Mutations in a nanobody designed against SdhE

The target is the FAD assembly factor SdhE from Betaproteobacteria: MDDKIEHARLLARFKLQVRRQLDQSVDLDRLVQDAEYARTRLAEIEDLADDEDLLVMLLTLREQLLPRAVATAPMPATTPSAAAKPVESRNYRFGARGG

The starting binder is a nanobody (VHH): EVQLVESGGGLVQPGRSLTLSCAASGFTPYLKVDGWYRQAPGKQRELVAAILLRSTEYADSVKGRFTISRDNAKNSIYLQMNSLRPEDTALYYCARVIFEGDDQIQVWGQGTQVTVSS

This is the structural model for those sequences.
């Protein structure tokens, strides 16, 4: 139960922050029902966003809404302070389905 | 204003089935967490089943016997209860959680009584 409430809270916060930070709107109904919309819209917002918390929310939603296993591979480079680097994660989290 | 009204409760014999319905009215966003709870006399209220999008969750005591479903077009939530036992006797409530901005809003129905007895 609490996990489902937290997932819904994340969706609501994402929509709010996209409107506040980027002056953009997100159709939550389409985001959760239409995989093509979700893929395209999340990519568009990712390109516009420069806030770390918003980007973390976006990545979390992408994993939950676009059902694909995320393999975490060690990055071969220890780059000195470069631009963005991928988030290291040993675990993937698949979104809730059925019970 | 969101309002929830349960129906379908009653007195039934053990082993029988009932379907509970919860009609929601008022503001109804697509993103919502719906659930059925129950409270037996002298016990704490407990979650029976919950649904978010297509994901469902059940209490261990009802798995395989109860099914939550939702009809968004009718703005209704259902609990199909099969193989009822005396232990399922309780007041059953539906509840809905929605969000407006950062605010979490939880709404409860008044409840419908289910009594399972010979």
């Amino acid at each position: 139960m609490d996990d489902k409430i937290e997932h819904a809270r994340l969706l609501a916060r994402f929509k709010l922050q996209v409107r506040r930070q980027l002056d953009q709107s997100v159709d939550l109904d389409r985001l959760v029902q239409d995989a093509e919309y979700a893929r395209t819209r999340l990519a568009e917002i990712e390109d516009l966003a420069d806030d770390e918390d918003l980007l973390v929310m976006l990545l979390t939603l992408r994993e939950q809404l676009l059902p694909r296993a995320v393999a975490t591979a060690p990055m071969p480079a220890t780059t000195p302070s470069a631009a963005a680097k991928p988030v290291e994660s040993r675990n993937y989290r698949f979104g809730a389905r059925g019970g | 204003e969101v309002q929830l009204v349960e129906s379908g409760g009653g007195l039934v014999q053990p082993g029988r089935s009932l379907t509970l319905s919860c009609a929601a009215s008022g503001f109804t966003p697509y993103l919502k967490v719906d659930g059925w709870y129950r409270q037996a006399p002298g016990k704490q209220r407990e979650l029976v089943a919950a649904i978010l999008l297509r994901s469902t969750e059940y209490a261990d005591s009802v798995k395989g016997r109860f099914t939550i479903s939702r009809d968004n077009a009718k703005n209704s939530i259902y609990l199909q209860m099969n193989s009822l036992r005396p232990e399922d006797t309780a007041l059953y409530y539906c509840a809905r959680v929605i969000f407006e901005g950062d605010d979490q809003i939880q709404v409860w129905g008044q409840g419908t009584q289910v009594t399972v007895s010979s």

The site is mostly helical. It includes target M1, a helical face running from target K4 to R20, and a patch formed by target L28, D29, V32 and Q33. Structures and outcomes alike are computed, and nothing said here about binding comes from measurement. Numbering is sequential along each chain, with no antibody scheme applied. Target residues are always labelled as such, and all others belong to the binder. The starting design has no reliably predicted pose and serves as the initial best design so far.

Design 1 changes Y to T at position 30 and V to F at position 33, both in CDR1. Predicted affinity is lower. The loop loses one aromatic ring and gains another, but the pose remains too uncertain to explain the result.

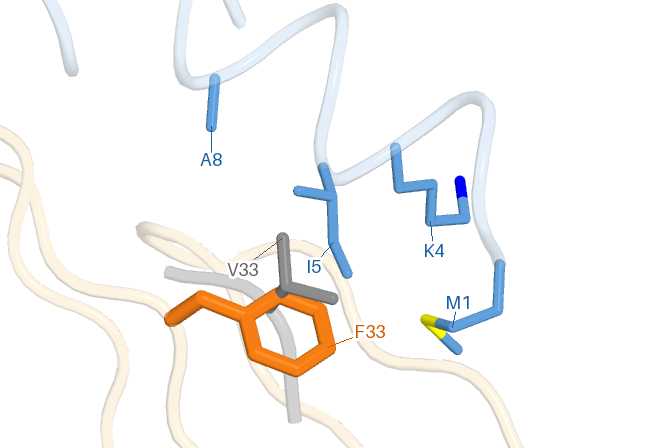
V to F at binder position 33 near target M1, K4, I5 and A8, with the old side chain gray, the new one orange and target residues blue. Only one of the repeated predictions is pictured each time, with dashes for its possible hydrogen bonds; the text goes by what most predictions agree on, which may be fewer bonds.

Design 2 combines Y to W at position 30, S to R at position 55 and D to N at position 102, and predicted affinity falls. The mutations add positive charge, which may suit this basic site poorly, though there are no dependable contacts to confirm it.

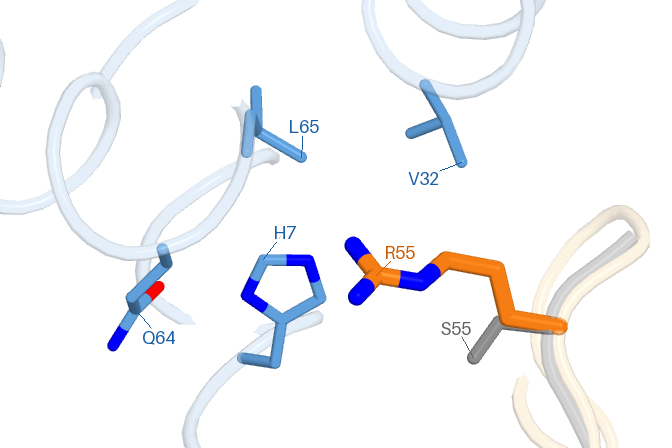
S to R at binder position 55, with the old binder overlaid on the new pose beside target H7, V32, Q64 and L65.

Design 3 carries Y to H at position 30, V to W at position 33 and R to H at position 54. It also has lower predicted affinity. These new rings in CDR1 and CDR2 leave the binder's placement unresolved.

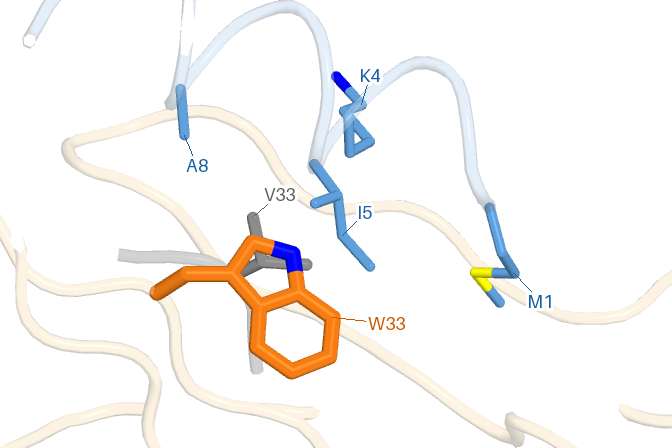
V to W at binder position 33, with target M1, K4, I5 and A8.

In design 4, R to Y at position 54 and D to F at position 102 lower predicted affinity. Exchanging charged side chains in CDR2 and CDR3 for aromatic ones yields no interpretable interface.

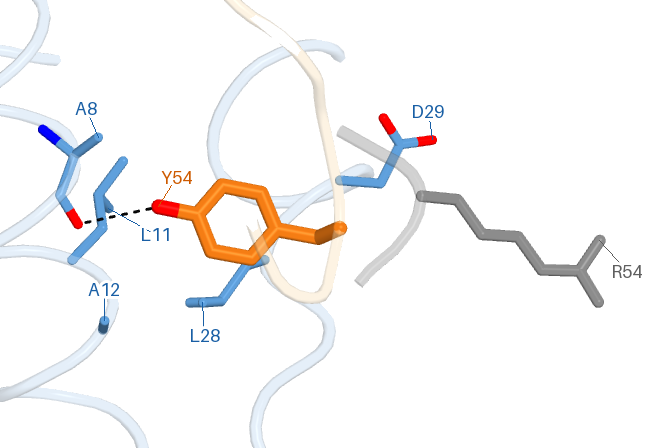
R to Y at binder position 54, with the old binder overlaid on the new pose beside target A8, L11, A12, L28 and D29.

Design 5 changes V to N at position 33, S to Y at position 55 and D to T at position 102. Predicted affinity is again lower. With all three loops altered and no settled pose, the cause is unclear.

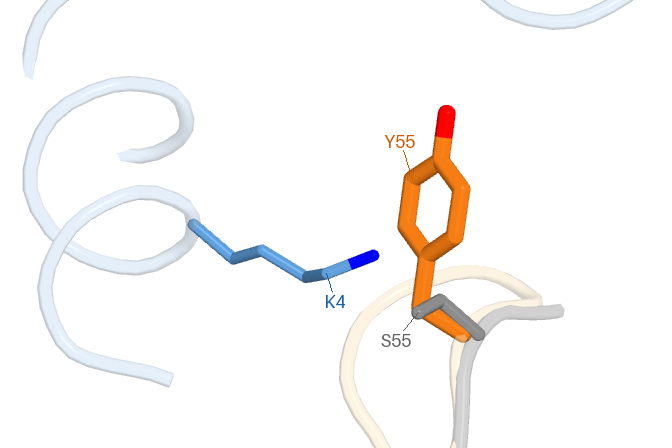
S to Y at binder position 55, with the old binder overlaid on the new pose beside target K4.

Design 6 introduces L to T at position 31, L to F at position 52 and R to K at position 54. Predicted affinity is about the same. A pose does emerge: T31 rests against target L11, the F52 ring lies across target K4, H7, A8 and L11, and K54 has no lasting partner. These contacts bring no clear advantage, so the starting design is retained.

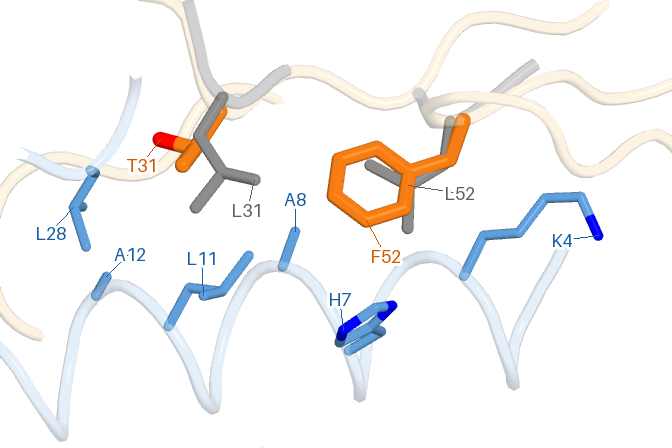
L to F at binder position 52 and L to T at position 31, with target K4, H7, A8, L11, A12 and L28.

Design 7 changes G to A at position 101 and D to S at position 102, leaving predicted affinity essentially level. CDR3 gains a methyl group and loses a charge, and the pose stays uncertain.

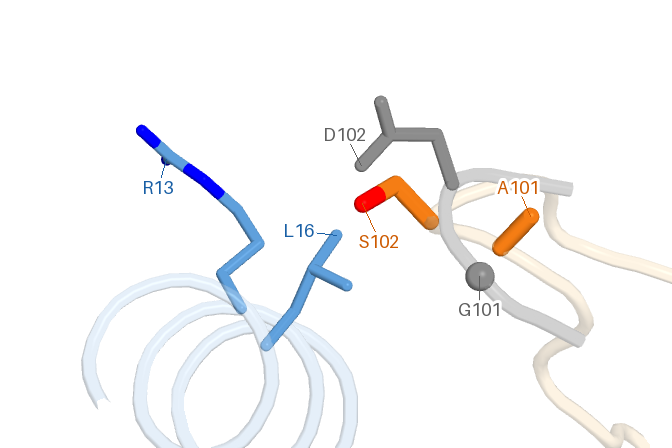
D to S at binder position 102 and G to A at position 101, with the old binder overlaid on the new pose beside target R13 and L16.

Design 8 changes E to S at position 57 and E to D at position 100. Predicted affinity is higher, and this becomes the best design so far. The pose is now defined, with S57 in CDR2 grazing target M1 and K4, while D100 in CDR3 makes no consistent contact. Shorter side chains may let the surrounding surface settle onto the helix, but neither mutation can be credited alone.

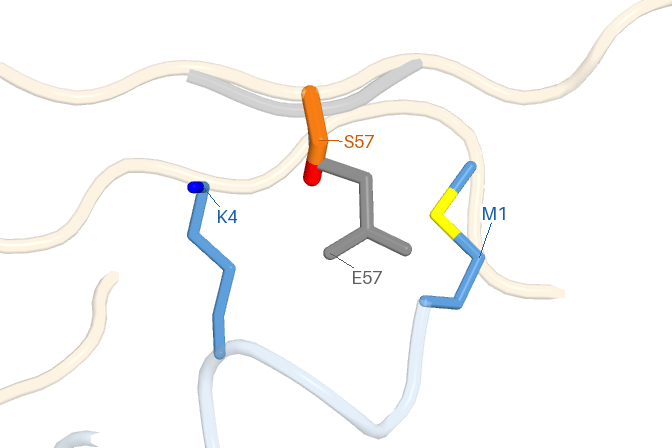
E to S at binder position 57, with the old binder overlaid on the new pose beside target M1 and K4.

Design 9 adds Y to G at position 30, Q to E at position 104 and I to E at position 105. Predicted affinity rises, and all three are carried forward. In CDR3, the hydrogen bond from Q104 to target R9 becomes a salt bridge from E104, a plausible source of the gain because glutamate keeps glutamine's reach and adds a complementary charge. Positions 30 and 105 have no persistent contact before or after. Elsewhere, A50 now meets target K4 and L53 meets target D29, which may also contribute.

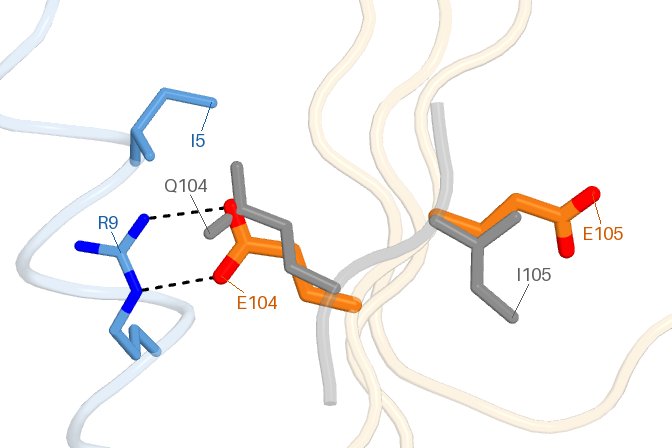
Q to E at binder position 104 and I to E at position 105, with target I5 and R9.

Design 10 changes L to F at position 31, A to Y at position 50 and D to W at position 102. Predicted affinity is far lower than for design 8. There, L31 sits against target A8 and L11, A50 touches target K4, and D102 forms a salt bridge with target R13. The variant has no reliable pose, perhaps because the rings crowd close-fitting positions while the charge pair is lost.

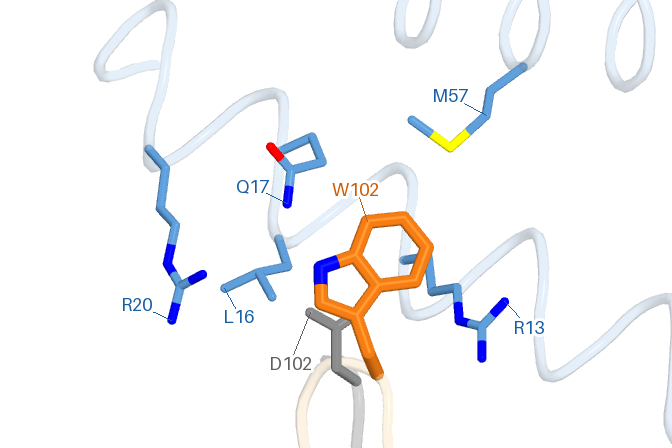
D to W at binder position 102, with the variant overlaid on the earlier pose beside target R13, L16, Q17, R20 and M57.

In design 11, V to I at position 97 and F to W at position 99 give lower predicted affinity. Both CDR3 positions keep their partners: target I5 for position 97, and target I5, A8 and R9 for position 99. W99 also reaches target A12. The contacts do not explain the decline, although the larger side chains may fit less comfortably.

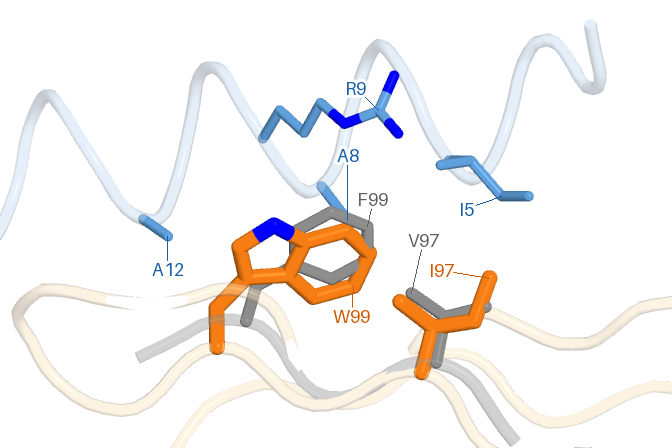
F to W at binder position 99 and V to I at position 97, with target I5, A8, R9 and A12.

Design 12 changes G to S at position 30 and R to G at position 54, with little effect on predicted affinity. Position 30 still has no regular partner, and G54 gives up the packing of R54 against target Q33. That contact seems to matter little here. Design 9 remains the best design so far.

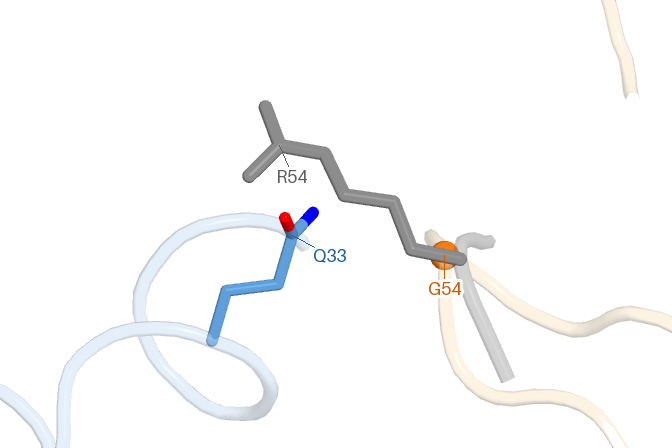
R to G at binder position 54, with target Q33.

Design 13 changes D to E at position 102 and D to N at position 103. Predicted affinity is far higher, making this the best design so far. Whereas D102 pairs with target R13, E102 forms a salt bridge with target R20 and lies against both it and target L16. The extra methylene probably lets the acid reach further along the helix while adding nonpolar contact. Position 103 has no stable contact in either form, though removing its charge could also matter. L53 loses its contact with target D29.

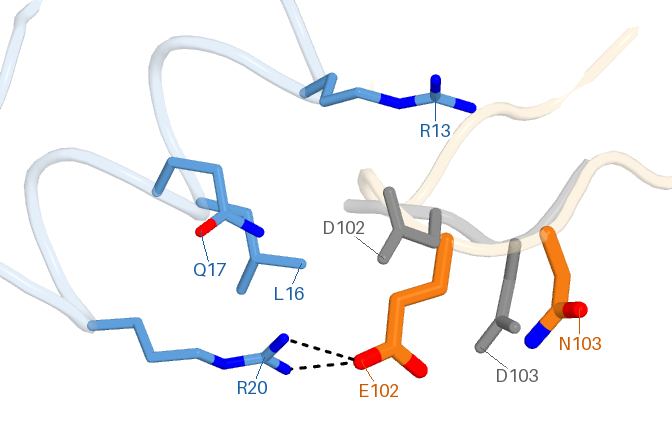
D to E at binder position 102 and D to N at position 103, with target R13, L16, Q17 and R20.

Design 14 carries S to E at position 55, G to L at position 101 and E to W at position 102. Predicted affinity drops sharply. In design 13, S55 hydrogen bonds to target K4, partly through backbone, and G101 skims target A12, R13 and L16. The variant cannot be placed reliably. Leucine may lack room at position 101, and tryptophan cannot replace the salt bridge to target R20, but the three effects are not separable.

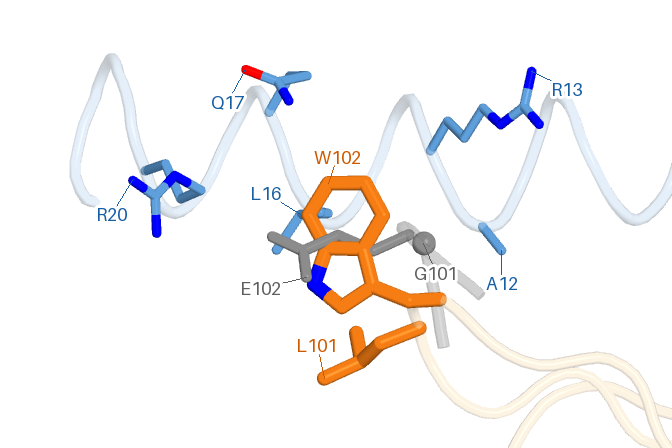
E to W at binder position 102 and G to L at position 101, with target A12, R13, L16, Q17 and R20.

Design 15 changes L to D at position 52 and L to F at position 53, and predicted affinity is much lower. L52 covers target K4, H7 and A8, whereas D52 retains only target K4. F53 keeps target V32 and adds target L11, but V33 loses target I5 and R54 loses its hydrogen bond and packing with target Q33. Placing a carboxylate at a nonpolar contact is probably costly, and the larger ring may also shift CDR2.

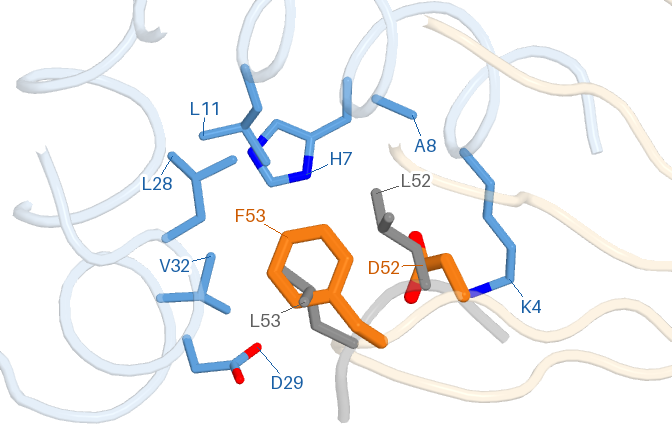
L to F at binder position 53 and L to D at position 52, with target K4, H7, A8, L11, L28, D29 and V32.

With V to Y at position 33 and S to N at position 55, design 16 has lower predicted affinity. Y33 keeps target K4 and I5 but loses target M1, and N55 lacks serine's hydrogen bonds to target K4. L52 also parts from target K4 and H7, and V97 from target I5, although L53 regains target D29. The pattern suggests that larger side chains here unseat the binder from the start of the helix.

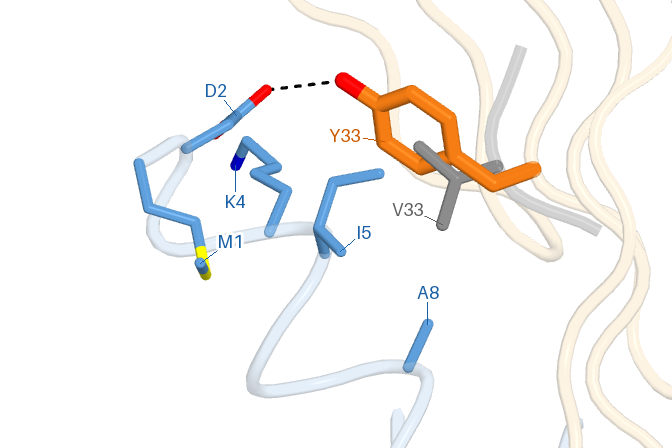
V to Y at binder position 33, with target M1, D2, K4, I5 and A8.

Design 17 changes L to Y at position 53, F to T at position 99 and E to Y at position 104. Predicted affinity is far lower. Y53 keeps target V32, adds packing with target D29 and Q33, and hydrogen bonds to target D29. However, T99 loses target I5, and Y104 leans on that isoleucine in place of the salt bridge to target R9. The CDR3 losses may outweigh the new contacts, or a ring at position 53 may itself be unfavorable.

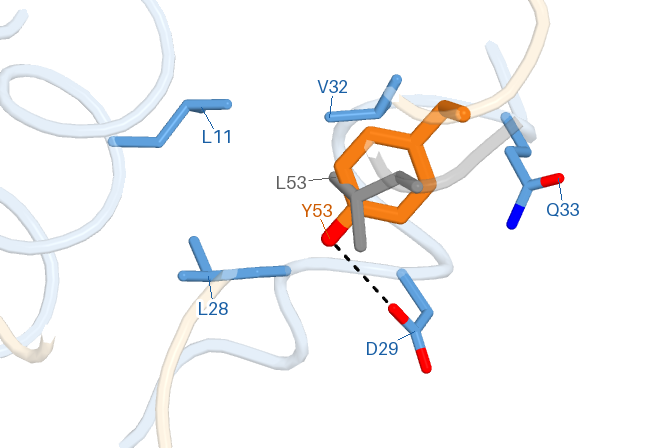
L to Y at binder position 53, with target L11, L28, D29, V32 and Q33.

In design 18, D to A at position 34 and L to F at position 53 greatly reduce predicted affinity. Beforehand, L53 touches target V32 and D34 has no regular target partner; afterwards, the pose is uncertain. D34 might support the binder's own loop structure, but its role cannot be separated from that of the added ring.

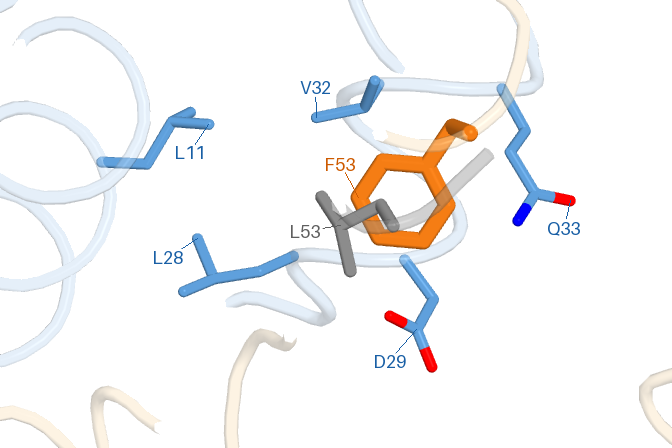
L to F at binder position 53, with target L11, L28, D29, V32 and Q33.

Design 19 changes L to F at position 53, R to V at position 54 and E to D at position 102. Predicted affinity is lower. F53 spreads over target L28, D29 and V32, while L31 loses target L28. V54 still touches target Q33 but lacks the hydrogen bond. D102 returns to target R13, giving up target L16 and R20, which is consistent with a preference for the longer acid.

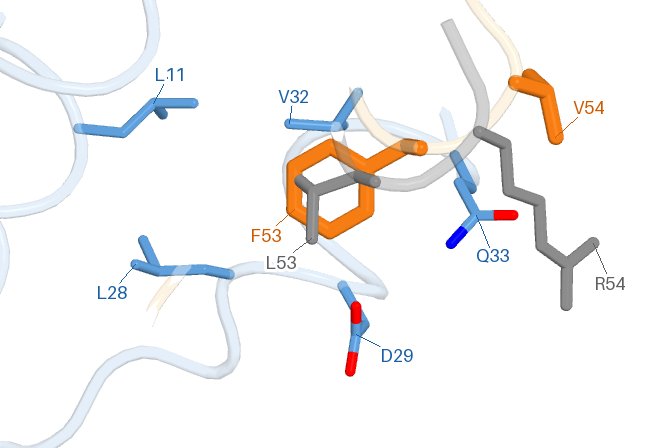
L to F at binder position 53 and R to V at position 54, with target L11, L28, D29, V32 and Q33.

Design 13 is the best overall, with a confidently modelled interface and far higher predicted affinity than the start. It carries G30, S57, D100, E102, N103, E104 and E105 as its new residues.

Its sequence is: EVQLVESGGGLVQPGRSLTLSCAASGFTPGLKVDGWYRQAPGKQRELVAAILLRSTSYADSVKGRFTISRDNAKNSIYLQMNSLRPEDTALYYCARVIFDGENEEQVWGQGTQVTVSS

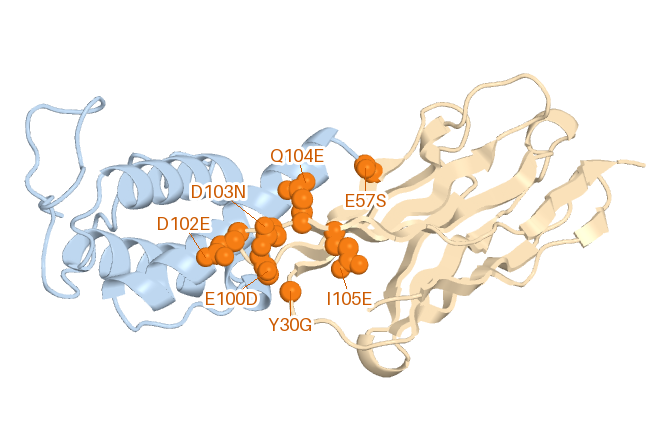
The final complex, with the target pale blue, the binder pale orange and side chains that differ from the start as orange spheres.

Against this target, the predictions favor a compact nonpolar core flanked by acids that reach the arginines. L31, V33, A50, L52, V97 and F99 cover the helical face around target K4, I5, A8 and L11, while framework Y37 and L47 rest on target M1. Glutamate is favored at position 104 for target R9 and at position 102 for target L16 and R20. In CDR2, a small serine at position 55 supplies hydrogen bonds to target K4, and leucine suffices at position 53 for target V32.

The predictions disfavor added bulk in the core, a charge at position 52, and aromatic replacements for E102 or E104. Every design with an aromatic residue at position 33 or 53 has lower predicted affinity, even where the ring gains contacts. Since all mutations are tested in combination, each preference for a single position remains an inference.